The target was a YdhG-like domain-containing protein from Spirochaetota.

Target sequence: MKVEIQHYISQFPENIQQKLLRIREILYEEVPDADEAIKYQLPTIIWHGNLIHYGAFKNHIGIYPSPNVLEQLKEEIKEYTTSKGAIQFNNVKELPEDLIRKIVIMRKIEKTEEINKSKV

Starting nanobody (VHH), numbered sequentially along the chain: QVKLEESGGGLVQAGGSLRLSCAASGSTSSIFVMGWFRQAPGKEREFVADINLDTGSTYYADSVKGRFTIYRDNYKNTVYLQMNSLKPEDTAVYYCNAVNRDDLHQYWGQGTQVTVSS

Computed backbone of the complex, before any changes:
Amino acid sequence: MKVEIQHYISQFPENIQQKLLRIREILYEEVPDADEAIKYQLPTIIWHGNLIHYGAFKNHIGIYPSPNVLEQLKEEIKEYTTSKGAIQFNNVKELPEDLIRKIVIMRKIEKTEEINKSKV
Amino acid sequence: QVKLEESGGGLVQAGGSLRLSCAASGSTSSIFVMGWFRQAPGKEREFVADINLDTGSTYYADSVKGRFTIYRDNYKNTVYLQMNSLKPEDTAVYYCNAVNRDDLHQYWGQGTQVTVSS
């Protein structure tokens, strides 16, 4: 874990730290060759550019895959607060780990398709 | 929409100081990060520093650590970059940047020229 990611995570309460660490673990399970950095004050997974941002706010954790991934999952995520490219997970509930993994897989597929189109 | 207005650039001798200012206006309630990037002629735009408007957390590029300080006003609509011990390699157009928490949309200022002579 890079020092800047460790410093970011360490600033939060223990329950939020555990959620951030679990999200990071899921990300690396699906994208094991990814790098990581802080971009725009958020932990960011780097895989052929910025893949996913994640971070903690006052009352929720946000994950930022892409507008297209969230649109494709519209029915599965309708109980969650969303914006164009972000989905929010309320701090008082358990992380929906299976949904988060699905989001990551779909974002990785989307990035792979973008790379393949740019080569054609 | 968010508008960013930079000021404070200019010509300074090596070892000197400048303070850049960036004022944000418009729909600023979702802006959670403000900061500075710079671009020298023929180079890509590079990160300089940013500040989280909610927490006050700061990040600096290694090339400016210990020389530059980013800080904000009491209303969180203006950020400053205090640039000390300036070097010729700090010469660039400095761009203010702001980030929307809802979609990570980035807003950019027009840029302000900083020129450091030896």
């Amino acid at each position: 874990m890079k020092v800047e990611i460790q410093h970011y995570i360490s600033q939060f309460p223990e329950n939020i730290q555990q959620k951030l660490l679990r999200i990071r673990e899921i990300l690396y399970e699906e994208v094991p060759d990814a790098d990581e950095a802080i971009k725009y004050q958020l932990p960011t997974i780097i895989w052929h550019g910025n893949l996913i941002h994640y971070g903690a706010f006052k009352n929720h954790i946000g994950i930022y895959p892409s507008p297209n991934v969230l649109e494709q999952l519209k029915e599965e995520i309708k109980e969650y607060t969303t914006s164009k490219g972000a989905i929010q997970f309320n701090n008082v509930k358990e992380l929906p780990e299976d949904l988060i993994r699905k989001i990551v897989i779909m974002r990785k597929i989307e990035k792979t398709e973008e790379i393949n189109k740019s080569k054609v | 929409q968010v508008k960013l207005e930079e000021s404070g650039g200019g010509l300074v001798q090596a070892g000197g100081s400048l303070r850049l200012s960036c004022a944000a206006s418009g729909s600023t309630s979702s802006i959670f990060v403000m900061g500075w990037f710079r671009q020298a002629p023929g180079k890509e735009r590079e990160f300089v520093a940013d500040i989280n408007l909610d927490t006050g957390s700061t990040y600096y590029a290694d090339s400016v650590k210990g020389r530059f300080t980013i800080y904000r006003d009491n209303y969180k609509n203006t950020v400053y970059l205090q640039m000390n011990s300036l070097k010729p390699e700090d010469t660039a157009v400095y761009y203010c940047n702001a980030v929307n928490r809802d979609d990570l949309h980035q807003y950019w200022g027009q840029g302000t020229q900083v020129t450091v002579s030896s």

All structures and binding outcomes described here were computed predictions rather than measurements.

The first variant carried L104E in CDR3 and greatly underperformed the starting design, the initial template, in silico. L104 had rested against target L42, H53 and Y64, whereas the glutamate variant could not be placed reliably on the target. Burying a carboxylate against this largely nonpolar patch was probably costly, and leucine was retained.

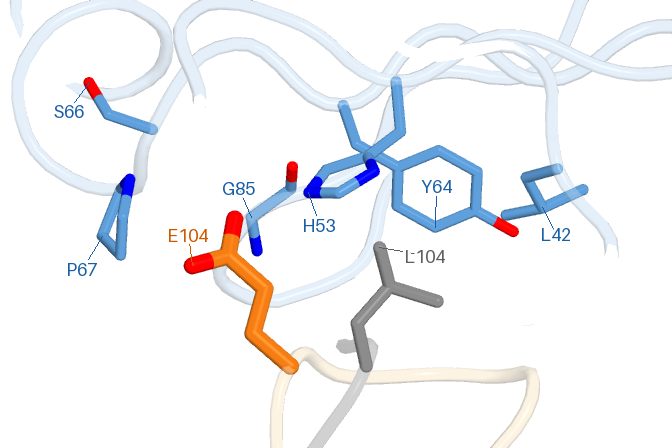
L104E, with the variant overlaid on the earlier pose, showing the old side chain in gray, the new one in orange and target L42, H53, Y64, S66, P67 and G85 in blue. Dashes in these pictures mark polar contacts in a single prediction; the text counts only contacts that most of the models share.

I51F, in CDR2, left predicted affinity essentially unchanged and was not adopted. Both isoleucine and phenylalanine only grazed target Q41, so the larger ring added little to the interface.

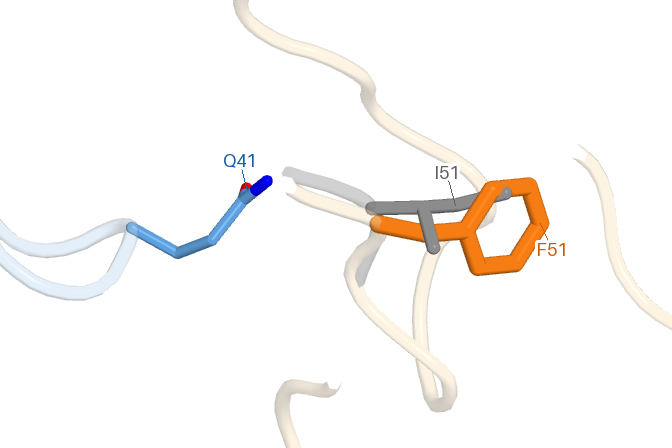
I51F beside target Q41.

With Q106L in CDR3, the modelled interaction was about as strong as before. Glutamine had both packed against target Y40 and hydrogen-bonded to it, while leucine kept only the packing. Either the bond contributed little or the more hydrophobic contact offset its loss. The template kept Q106.

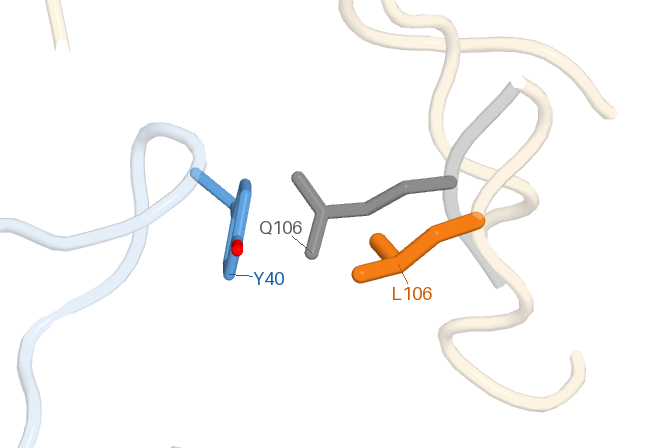
Q106L beside target Y40.

L104A caused a large decrease in predicted affinity and was discarded. Without the leucine that had lain against target L42, H53 and Y64, there was again no dependable binding pose. Because alanine carries no charge, this suggested that the position needed hydrophobic bulk, which glutamate had also failed to supply.

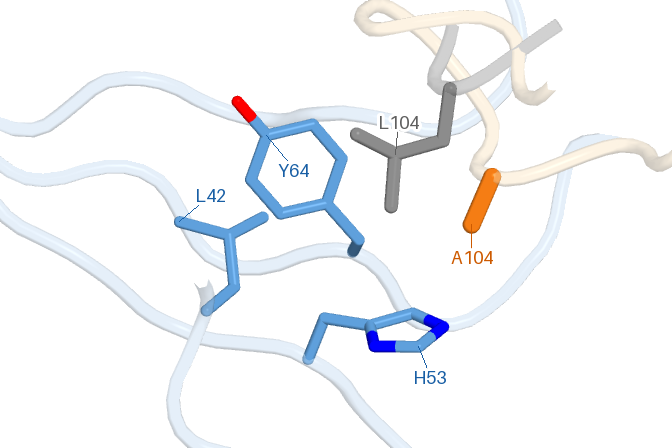
L104A with target L42, H53 and Y64.

The Q106Y variant underperformed the template in silico and was set aside. Tyrosine still leaned on target Y40 but lacked the hydrogen bond made by glutamine. Leucine had lost that bond without penalty, so the bulk or shape of the aromatic ring was the likelier cause.

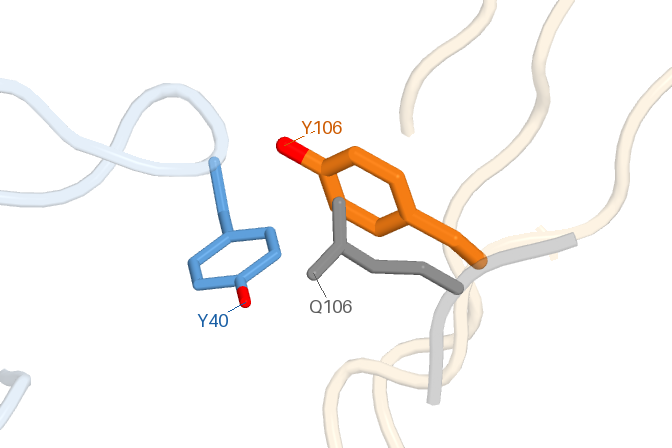
Q106Y beside target Y40.

Q106E increased predicted affinity, and this variant became the template. Glutamate, nearly identical to glutamine in shape, preserved both the packing and the hydrogen bond with target Y40. A carboxylate may have been a better acceptor for the tyrosine hydroxyl, although the unchanged contacts did not by themselves explain the gain.

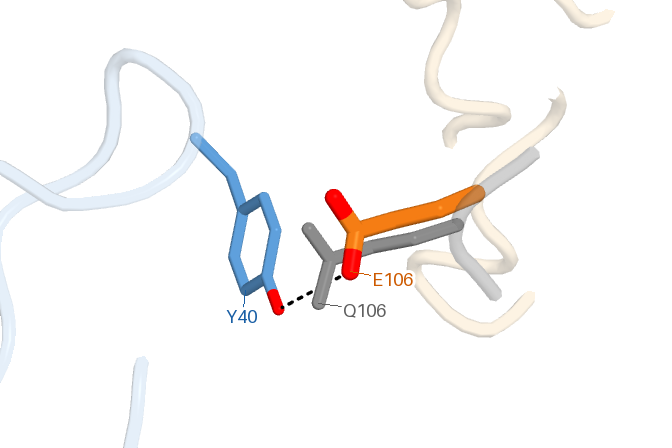
Q106E beside target Y40.

When F32Y was introduced in CDR1, the modelled interaction became weaker. The ring remained against target L42 and F57, and the tyrosine added a hydrogen bond to the backbone of target Y40. These contacts offered no clear reason for the decline, though a new hydrogen bond need not repay the cost of removing a hydroxyl from water. F32 was kept.

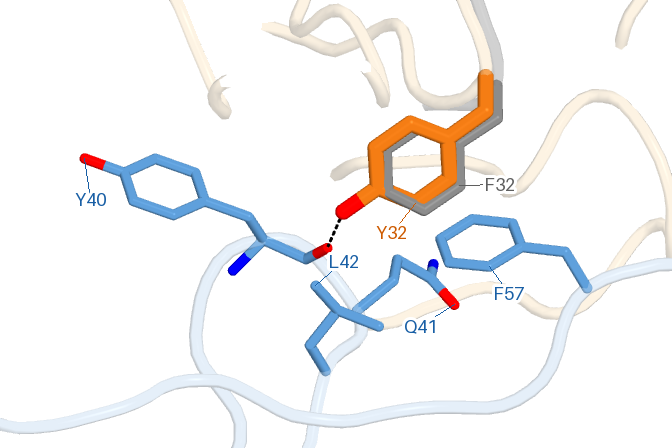
F32Y among target Y40, Q41, L42 and F57.

D102S, in CDR3, performed on a par with the template in silico and was not carried forward. Both residues hydrogen-bonded to target S83 through their own backbone, which probably explained why the side chain mattered little.

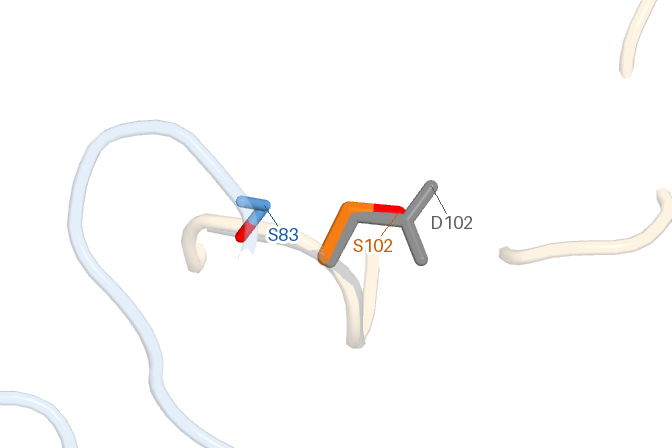
D102S beside target S83.

The CDR2 substitution T58V had no appreciable effect on predicted affinity. Threonine and the similarly shaped valine each made only marginal contact with target Q41, so the hydroxyl appeared dispensable. The template stayed as it was.

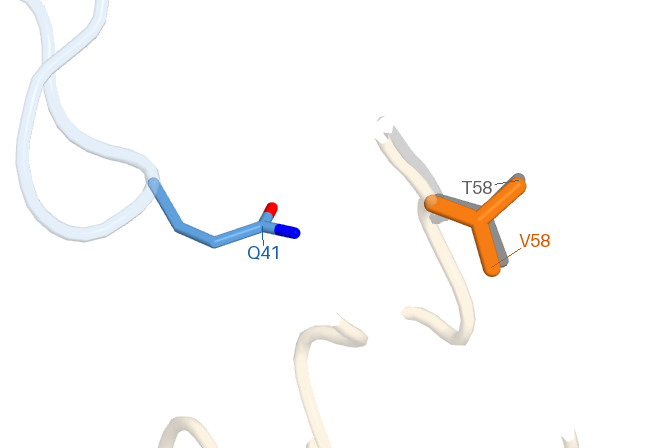
T58V beside target Q41.

N52Y, also in CDR2, strengthened the modelled interaction and joined Q106E in the template. Asparagine had touched only target Q41. Tyrosine kept that contact, extended to target Y8 and Q11 on a helix, and hydrogen-bonded to the Q41 backbone. Its neighbors adjusted as well: binder D54 gained a hydrogen bond to the backbone of target K58, and binder T55 began to pack against and hydrogen-bond to target Q11. In exchange, binder D50 lost its packing with target Q41, binder S57 its backbone hydrogen bond to the same residue, and binder Y59 its contact with target I38. Engaging the helix apparently outweighed these losses.

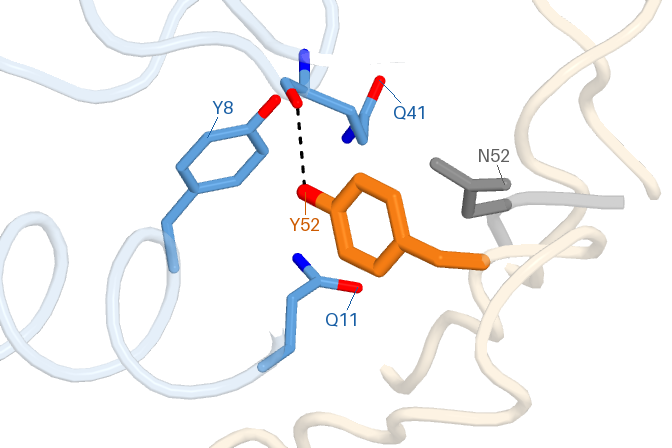
N52Y with target Y8, Q11 and Q41.

With D50E in CDR2, predicted affinity fell sharply, and the variant was dropped. Aspartate had only brushed target Q41, whereas glutamate brushed target Y40 in a shifted pose. In CDR3, V99 and D103 gained contacts with target Y40 and G85, respectively, and E106 regained a hydrogen bond to Y40 that had lapsed in the template. In CDR1, however, F32 came away from target L42 and F57, and V33 from target Q41. The longer acidic side chain may have been hard to accommodate in the original pose, and the loss of CDR1 packing probably contributed to the decline.

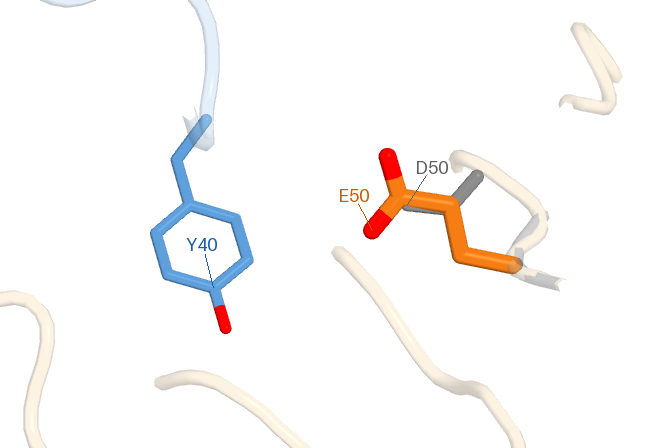
D50E near target Y40, with the earlier binder overlaid on the new pose.

T55N, in the same loop, made the modelled interaction much weaker. Threonine had hydrogen-bonded to target Q11 and nestled against both Q11 and F12. Asparagine held no consistent contact with the target, and new packing between binder V99 and target Y40 did not compensate. Polarity alone thus seemed insufficient without the compact, branched shape of threonine, which was retained.

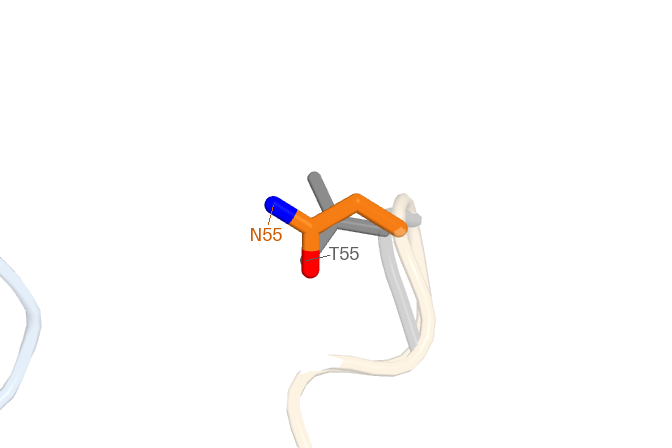
T55N, with the earlier binder overlaid on the new pose and no target residue near enough to be drawn.

The D50W variant outperformed the template in silico and replaced it. Where aspartate had scarcely reached target Q41, the indole packed against both I38 and Q41 of the target. Binder Y59 also gained hydrogen bonds to the backbone of target E4 and Y8, while binder D54 lost its bond to target K58. Taken with D50E, this suggested that the position had room for a large side chain and favored a broad nonpolar surface over an extended negative charge.

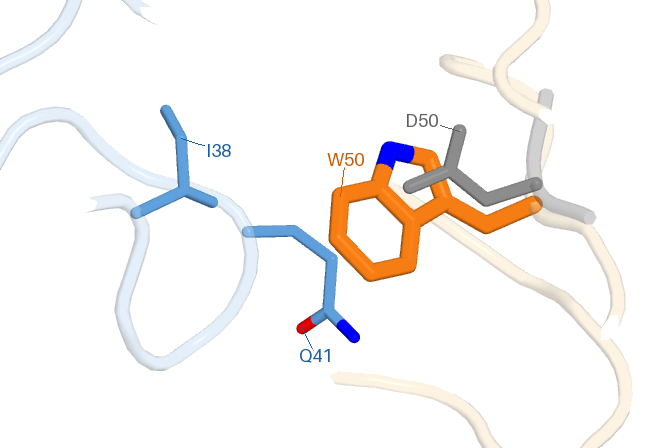
D50W with target I38 and Q41.

Y52M decreased predicted affinity substantially and was not kept. The packing of tyrosine against target Y8, Q11 and Q41, and its bond to the Q41 backbone, gave way to glancing contacts with target Q11 and A56. The effects spread along CDR2, as W50 parted from target I38 and T55 lost both its bond and its packing with target Q11. The tyrosine therefore appeared to hold its neighbors against the target in a way that flexible methionine could not.

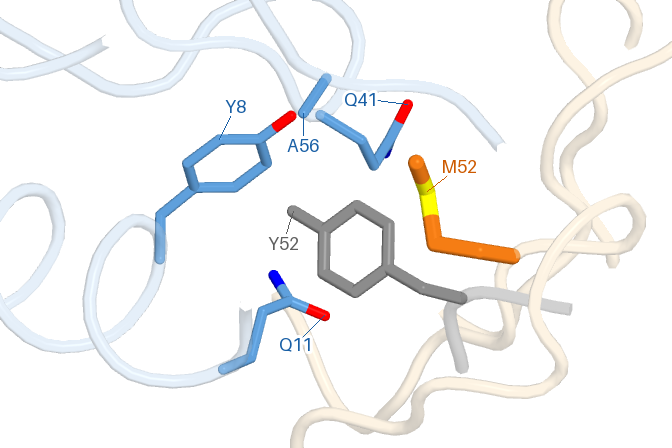
Y52M with target Y8, Q11, Q41 and A56.

F32Y, repeated on the template that now contained W50 and Y52, left the modelled interaction about the same. As before, tyrosine preserved the packing against target L42 and F57 and added a hydrogen bond to the backbone of target Y40. The contacts did not reveal why the earlier penalty had disappeared, but the hydroxyl helped in neither background, and F32 remained.

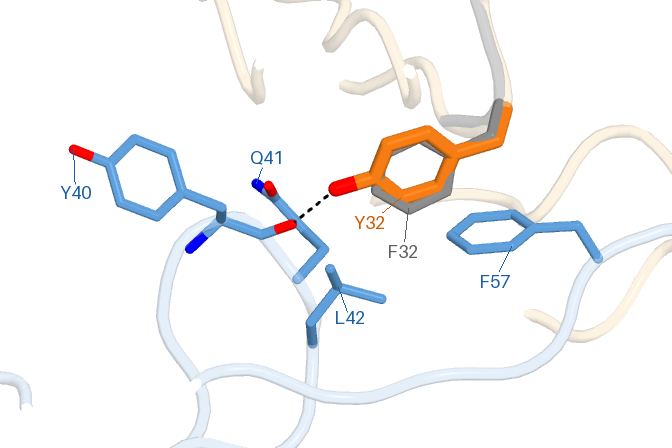
F32Y among target Y40, Q41, L42 and F57.

E106P, in CDR3, roughly matched the template in silico and was not adopted. In this template, glutamate lay against target Y40 without a hydrogen bond, and proline supplied similar packing. The earlier advantage of glutamate may therefore have faded once CDR2 had been remodelled.

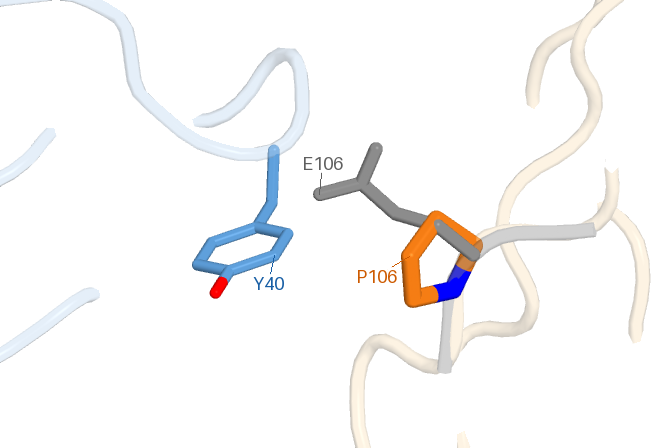
E106P beside target Y40.

With T55H in CDR2, predicted affinity dropped steeply, and threonine was kept. Histidine still touched target F12 but lost the hydrogen bond and packing with target Q11. Binder S57 formed a hydrogen bond to Q11 instead, and binder D54 packed against target K58 and bonded to its backbone, but binder Y59 lost its bonds to the backbone of target E4 and Y8. As with asparagine, a larger polar residue seemed unable to reproduce the close fit of threonine at the end of the helix.

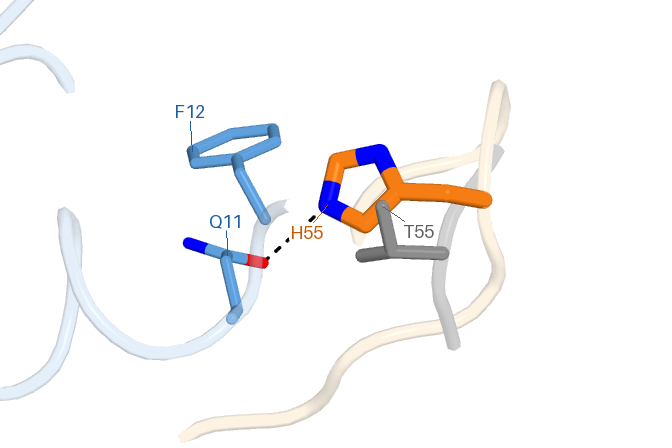
T55H with target Q11 and F12.

The best design overall was D50W/N52Y/Q106E. It far outperformed the starting nanobody in silico, and its interface was predicted with confidence.

Final sequence: QVKLEESGGGLVQAGGSLRLSCAASGSTSSIFVMGWFRQAPGKEREFVAWIYLDTGSTYYADSVKGRFTIYRDNYKNTVYLQMNSLKPEDTAVYYCNAVNRDDLHEYWGQGTQVTVSS

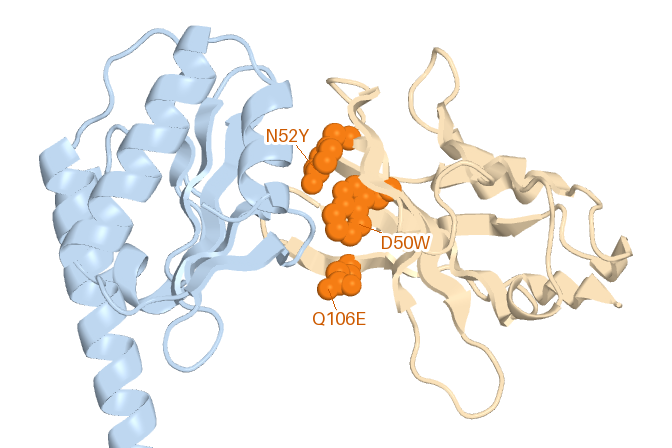
The final complex, with the target in pale blue, the binder in pale orange and the D50W/N52Y/Q106E side chains as orange spheres.

Taken together, the predictions favored a binder that covered the target's nonpolar surface around L42 while also reaching the helix bearing Y8 and Q11. On the nonpolar surface, binder L104 supplied aliphatic bulk against target Y40, L42, H53 and Y64, and binder F32 laid a plain aromatic ring against target L42 and F57. In CDR2, the preferred side chains were tryptophan at 50 against target I38 and Q41, tyrosine at 52 bridging target Q41 and the helix, and threonine at 55 against target Q11 and F12. Binder V33, Y59 and R101 added further contacts but were never varied.

Binder position 106, beside target Y40, was more permissive: glutamate helped early, and leucine and proline were neutral where tested. The substitutions tried at binder positions 51, 58 and 102, which made only peripheral or backbone contacts, changed little. The predictions argued against shortening L104 or making it acidic, placing glutamate at 50, exchanging Y52 for a flexible chain, or replacing T55 with a larger polar residue. They also disfavored tyrosine at 106 and gave no reason to add a hydroxyl to F32.